# A minibinder against Methylomonas rubredoxin

The target was rubredoxin from Methylomonas, possibly a single domain of it, and the binder was an 88-residue miniprotein. All structures and outcomes described here were computed and have not been verified by experiment.

Target sequence: MLTPDGESIRCALTATFENILASRMRELPIINPLLSVQTSALQRYGNEWLGILITPWSMNLTMLPISCDDWDYVPGAAFERRFPYGNYRFLVSHADGVGPYALCSLFSPMFEFADQAAAQATAESALLALLAGPKPPSLSRRDWLRGAWSENAAS

Starting design: GKTIEELAEELTKEMEKYFEENVKELLQAKTLEEAKEKVKEMLNYFLKKVKEYEENMSDEDKKEFRFDLQPFFKPVILFFQMFLANKN

In silico complex, binder last:
Amino acid sequence: MLTPDGESIRCALTATFENILASRMRELPIINPLLSVQTSALQRYGNEWLGILITPWSMNLTMLPISCDDWDYVPGAAFERRFPYGNYRFLVSHADGVGPYALCSLFSPMFEFADQAAAQATAESALLALLAGPKPPSLSRRDWLRGAWSENAAS
Amino acid sequence: GKTIEELAEELTKEMEKYFEENVKELLQAKTLEEAKEKVKEMLNYFLKKVKEYEENMSDEDKKEFRFDLQPFFKPVILFFQMFLANKN
Repeated sequence: MLTPDGESIRCALTATFENILASRMRELPIINPLLSVQTSALQRYGNEWLGILITPWSMNLTMLPISCDDWDYVPGAAFERRFPYGNYRFLVSHADGVGPYALCSLFSPMFEFADQAAAQATAESALLALLAGPKPPSLSRRDWLRGAWSENAAS
Repeated sequence: GKTIEELAEELTKEMEKYFEENVKELLQAKTLEEAKEKVKEMLNYFLKKVKEYEENMSDEDKKEFRFDLQPFFKPVILFFQMFLANKN
């Protein structure tokens, strides 16, 4: 369930990356043409918004301050956040329609996703795993989530 | 001949060396065009290098060879995304 502030931020973030796709990323050799920009519903995590940003070239965790005054981070800064699944390092940026936000890469490139539904299902599973914590040793298809995040968590 | 695991390890080390040799120039890019050209150069290098290794494999080895590009693509693409957002 979205809050009014979270929905407007989600829409603005989506629009920002749709513009980046259209104007800057289309010619790079990394675009999955079966995918489109999509931002998950944003949920609160502490004093921040948390979600997943899907693009034809990457899947990222995204975090944003609830109020822009809550962050002292400048564009280009990095910070770590602790989740039940582990520590993750975010890089800070800014966009006019969004304000400050931060990204942590989960996948790039996105060639393994056959369609938007597959990317969305993985993003939803990743967010659930992030907030639930590590699974018992009896492993499943979720092993790739640990592999995908271990580089960022071990920084 | 070398095993698929040995080839993957060799390719990883080669791509790590290339990344280390080239990331400084990427971080020093001052214009969008400088960053874009360096990103294209690095991403194309990684793709070409995987292809070179695949071309020297038997058909059976090619079917099993699944090289993970994530560690090399992620930092380059994340940098470029942040560059686009910050530099307009």

The starting design met the target with two helices. Its second helix lay along target Arg24 and the loop from Glu27 to Ile30. Its third helix reached the same region, and also target Trp57, Leu91 and the stretch from Leu106 to Pro109. Each new design was made from the running best and compared with it.

## 1. Gln81 to Tyr

Binder Gln81, in the third helix, hydrogen-bonded to target Trp57. With Tyr there, the binder was predicted to bind less avidly than the starting design, which remained the running best. No reliable pose emerged. The large ring may not have fitted a site suited to a slender amide.

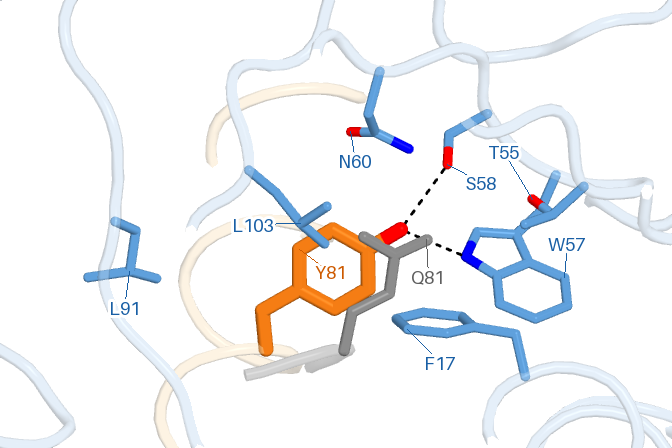
Gln81 to Tyr near target Trp57, Ser58 and Asn60, with the old side chain gray, the new one orange and target residues blue. Throughout, dashed lines are the polar contacts of just the one model drawn; some don't hold up in repeat predictions, and the text doesn't count them.

## 2. Arg66 to Lys

Binder Arg66 had no lasting contact with the target. Changing it to Lys improved predicted binding, and this design became the running best. Lys kept the positive charge and likewise stayed clear of the target, so the contacts did not explain the gain.

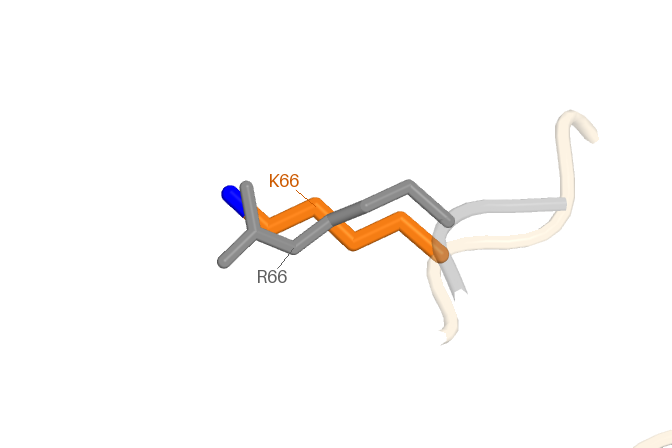
Arg66 to Lys, with no target residue close enough to be drawn.

## 3. Ala85 to Met

Binder Ala85, in the third helix, only grazed target Ile20, Ser93, His94 and Tyr101. Met left predicted affinity about where it was and was not kept. It packed against Ile20, Ser93 and Tyr101, but binder Lys74, Ile77 and Leu84 each lost a contact. The gains and losses may have cancelled.

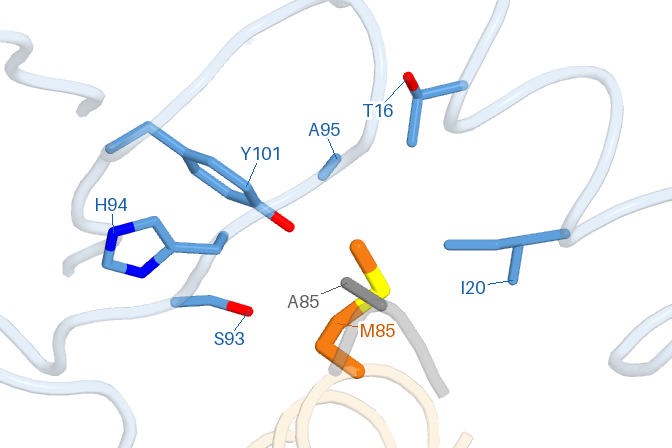
Ala85 to Met beside target Ile20, Ser93 and Tyr101.

## 4. Leu32 to Phe and Lys36 to Leu

In the binder's second helix, Leu32 rested on target Arg24, while Lys36 formed a salt bridge with target Glu27. Carrying Phe32 and Leu36, the modelled complex appeared more stable, and it became the running best.

Phe32 still lay on Arg24, and Leu36 packed against target Leu28, with smaller contact changes along the third helix. Nonpolar packing may have outweighed the lost salt bridge, but neither mutation could be credited alone.

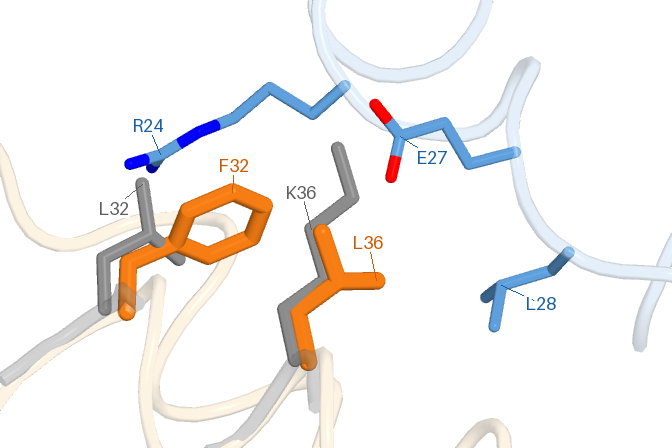
Leu32 to Phe and Lys36 to Leu beside target Arg24, Glu27 and Leu28.

## 5. Gln70 to Ser

Binder Gln70, in the third helix, packed against target Phe107 and Ser108 and hydrogen-bonded to the backbone of Ser108 and Pro109. With Ser, predicted affinity fell sharply, and the mutation was discarded. The model could not place the binder with confidence. Ser can form hydrogen bonds too, but was probably too short to reach that backbone.

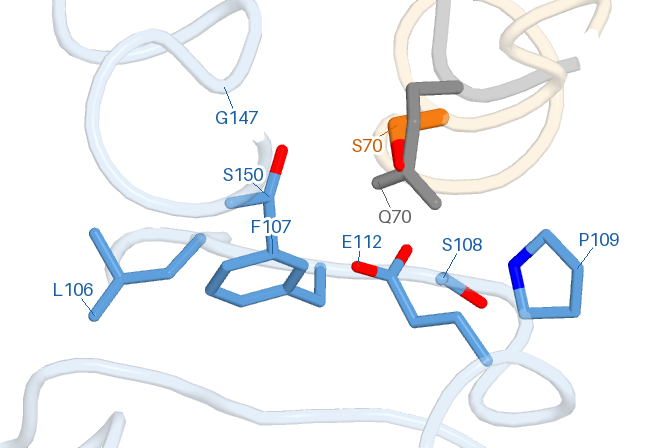
Gln70 to Ser beside target Phe107, Ser108 and Pro109.

## 6. Lys74 to Trp

One turn further on, binder Lys74 lay against target Ser105, Leu106 and Ser108. The Trp design was expected to bind less avidly than the running best and was set aside.

Trp packed on target Asn60, Leu103 and Ser105, and the binder shifted. Gln70 exchanged its two backbone hydrogen bonds for one to Ser105. The rigid ring probably pushed the helix out of a more favorable alignment.

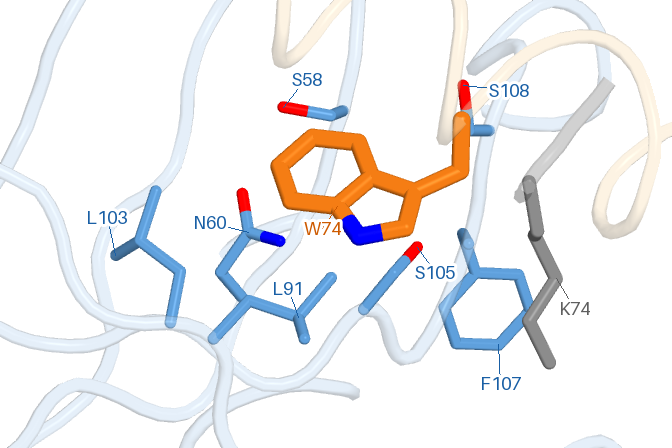
Lys74 to Trp near target Asn60, Leu103, Ser105 and Ser108.

## 7. Phe79 to Gly

Binder Phe79, in the third helix, made no regular contact with the target. Replacing it with Gly brought a large loss of predicted binding, so Phe stayed. Gly made no contact either. The cause may have lain within the binder, since Gly favors helices poorly and offers no side chain to support the fold.

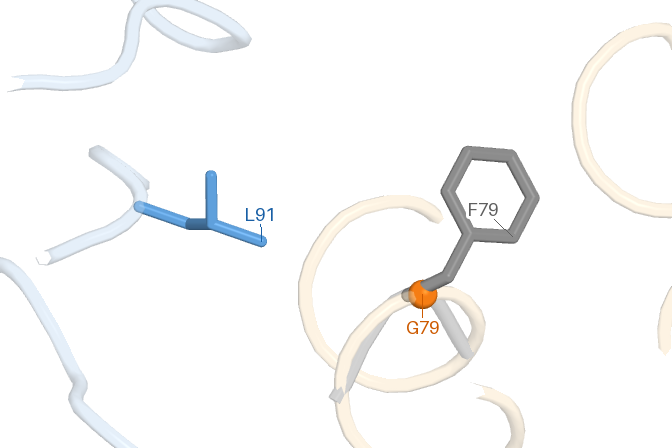
Phe79 to Gly near target Leu91.

## 8. Leu78 to Met

Binder Leu78, in the third helix, sat on target Leu91 and Leu103, both in strands. Met greatly improved predicted affinity, giving a new running best.

Met touched target Phe90, Leu91, Cys104 and Ser105. Binder Gln81 gained a hydrogen bond to target Asn60, while binder Val39 and Leu43 gained packing on target Leu28 and Pro29. The flexible, unbranched side chain may have let both helices settle more closely.

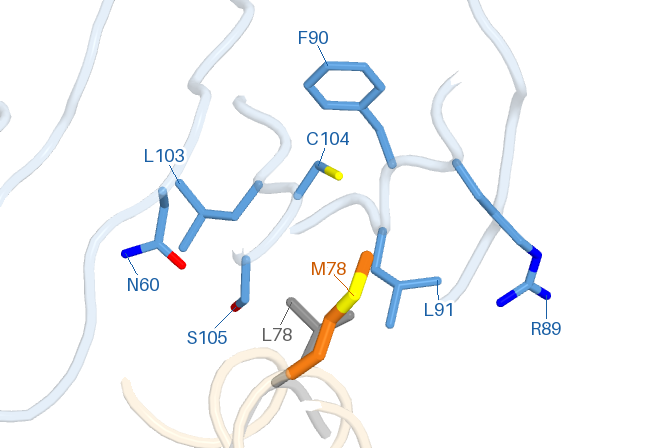
Leu78 to Met beside target Phe90, Leu91, Leu103, Cys104 and Ser105.

## 9. Gln81 to Leu

Binder Gln81 now hydrogen-bonded to target Trp57, Ser58, Asn60 and Ser105 and touched Leu103. Carrying Leu, the modelled complex appeared far less stable, and the mutation was dropped. As with Tyr, the pose was uncertain. Neither replacement offered an amide that both donates and accepts hydrogen bonds, which this polar site seemed to need.

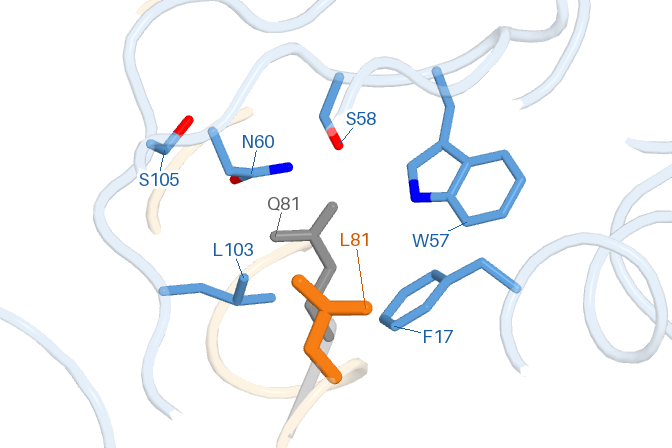
Gln81 to Leu near target Trp57, Ser58, Asn60 and Ser105.

## 10. Ala85 to Lys

In the running best, binder Ala85 rested against target Ala95. With Lys, computed affinity decreased greatly, and Ala was retained.

Lys only brushed target Ile20 and Arg24, and the binder's second helix lost contacts, including the salt bridge from Lys40 to target Glu27. Since the similarly long Met had been tolerated, positive charge near Ile20 and Arg24 was a likelier cause than size.

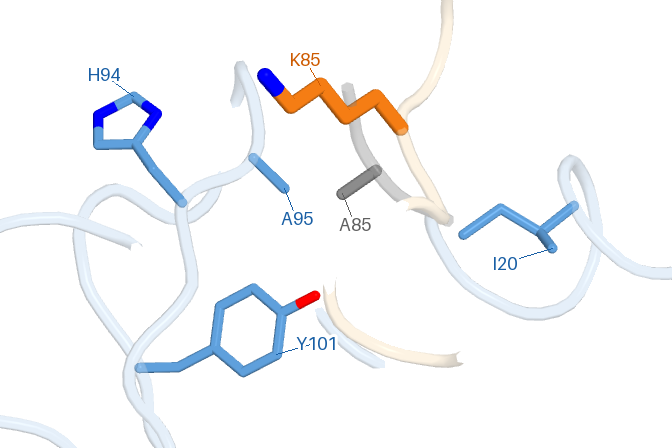
Ala85 to Lys near target Ile20, Ala95 and Tyr101.

## 11. Lys87 to His

Binder Lys87, in the terminal loop, formed a salt bridge with target Asp96. The His design was predicted to bind less avidly and was not carried forward. His made only a glancing contact with target Arg24, and binder Asn86 lost its backbone hydrogen bond to that residue. Shorter and mostly neutral, His probably could not replace the charge pairing.

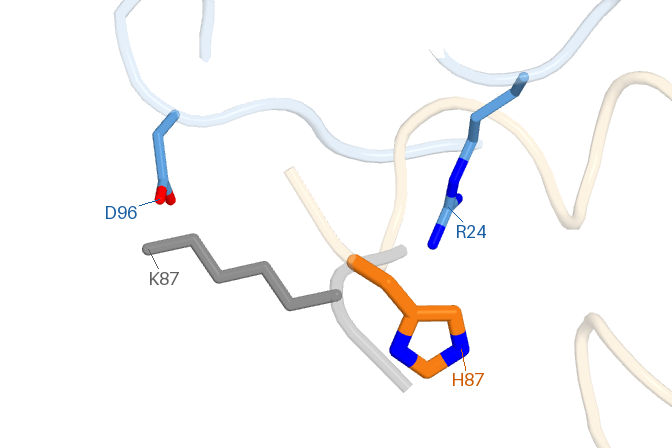
Lys87 to His near target Arg24 and Asp96.

## 12. Leu36 to Ala and Lys40 to Phe

Binder Leu36 and Lys40 both packed on target Leu28, and Lys40 also paired with target Glu27. Together, Ala36 and Phe40 caused a large loss of predicted binding, leaving the running best unchanged.

Ala36 no longer reached the target. Phe40 touched Leu28 and Ile30, but the salt bridge disappeared, as did packing by binder Val39, Leu43 and Leu47. The helix probably sat less well against the loop, though the two mutations' effects could not be separated.

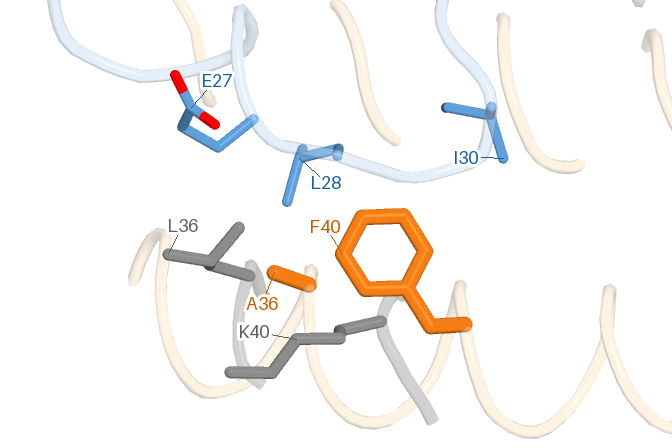
Leu36 to Ala and Lys40 to Phe beside target Glu27, Leu28 and Ile30.

## 13. Phe80 to Gly

Binder Phe80, in the third helix, covered target Met25 and Leu28. Gly weakened predicted affinity severely and was rejected. It made no lasting contact, and the second helix again lost packing and its salt bridge. Removing the ring probably left a gap in the nonpolar interface, and Gly may also have loosened the helix.

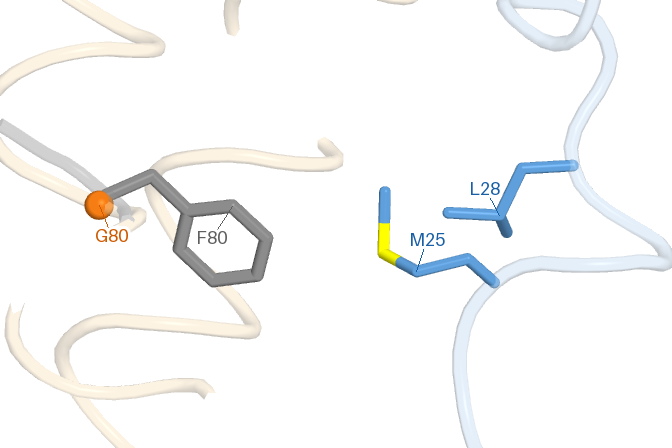
Phe80 to Gly beside target Met25 and Leu28.

## 14. Phe73 to Asn

Binder Phe73, in the third helix, spanned target Ile30, Ser108 and Pro109. With Asn, the computed complex appeared much less stable, so Phe was kept. Asn touched only Ser108. A small polar side chain apparently could not bridge the nonpolar surfaces of Ile30 and Pro109.

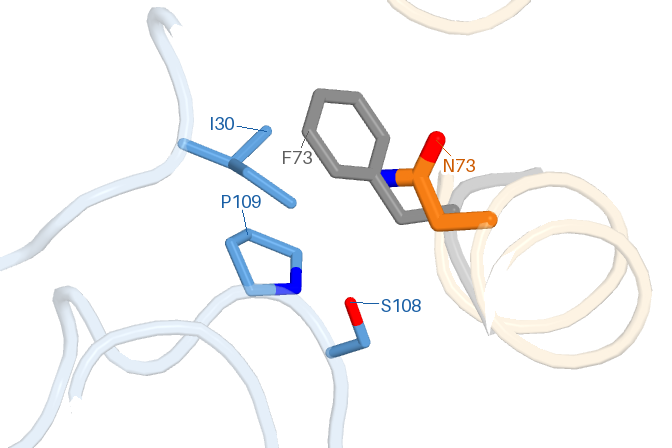
Phe73 to Asn beside target Ile30, Ser108 and Pro109.

## 15. Pro71 to Glu

Binder Pro71, within the third helix, had no persistent target contact. With Glu, predicted affinity increased, and the mutation was kept.

Glu made no lasting contact either, but the pose shifted. Binder Leu43, Asn44 and Leu47 gained packing along target Leu28 to Ile30, while binder Leu36, Lys40 and Leu69 lost some. Proline lacks the backbone NH used in helical hydrogen bonding, so removing it may have relaxed the helix.

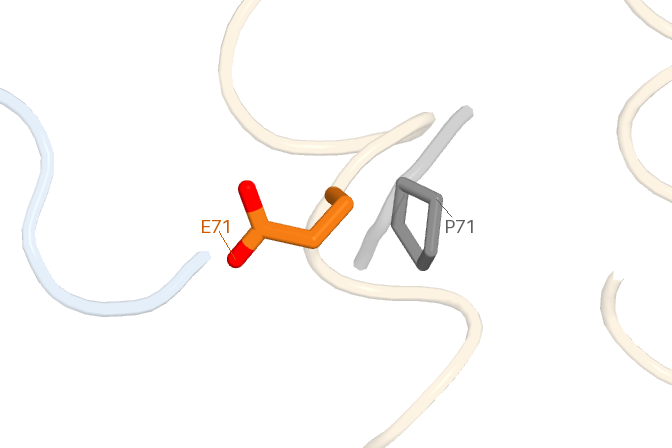
Pro71 to Glu, with no target residue close enough to be drawn.

## The final design

The best design overall was design 15, predicted to bind far better than the starting design and with a confidently modelled interface. It carried Leu32 to Phe, Lys36 to Leu, Arg66 to Lys, Pro71 to Glu and Leu78 to Met.

Final sequence: GKTIEELAEELTKEMEKYFEENVKELLQAKTFEEALEKVKEMLNYFLKKVKEYEENMSDEDKKEFKFDLQEFFKPVIMFFQMFLANKN

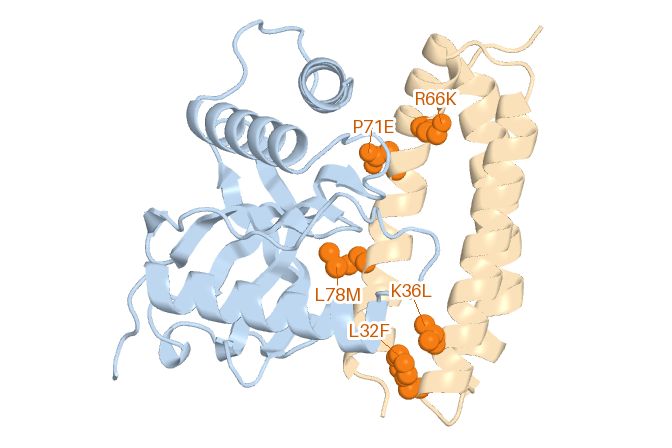
The final complex, with the target pale blue, the binder pale orange and side chains differing from the start as orange spheres.

## What this target wants

The predictions favored nonpolar cover for target Met25, Leu28 to Ile30 and Pro109. Phe at binder positions 73 and 80 supplied it, alongside Val39, Leu43, Leu47 and Ile77, which were never varied. Flexible Met was preferred to Leu at binder position 78, facing the target strands around Leu91 and Leu103. Phe32 and Leu36 were favored as a pair.

Polar anchors mattered too. The predictions favored binder Gln70 against the backbone of target Ser108 and Pro109, and binder Gln81 beside target Trp57. They preferred Lys at binder positions 74 and 87, and the final design retained the salt bridge between binder Lys40 and target Glu27. Away from the interface, Lys66, Glu71 and Phe79 were favored.

On the binder, the predictions argued against a short side chain at 70, a small polar one at 73, a bulky ring at 74, Gly at 79 or 80, Tyr or Leu at 81, positive charge at 85, and Ala36 combined with Phe40.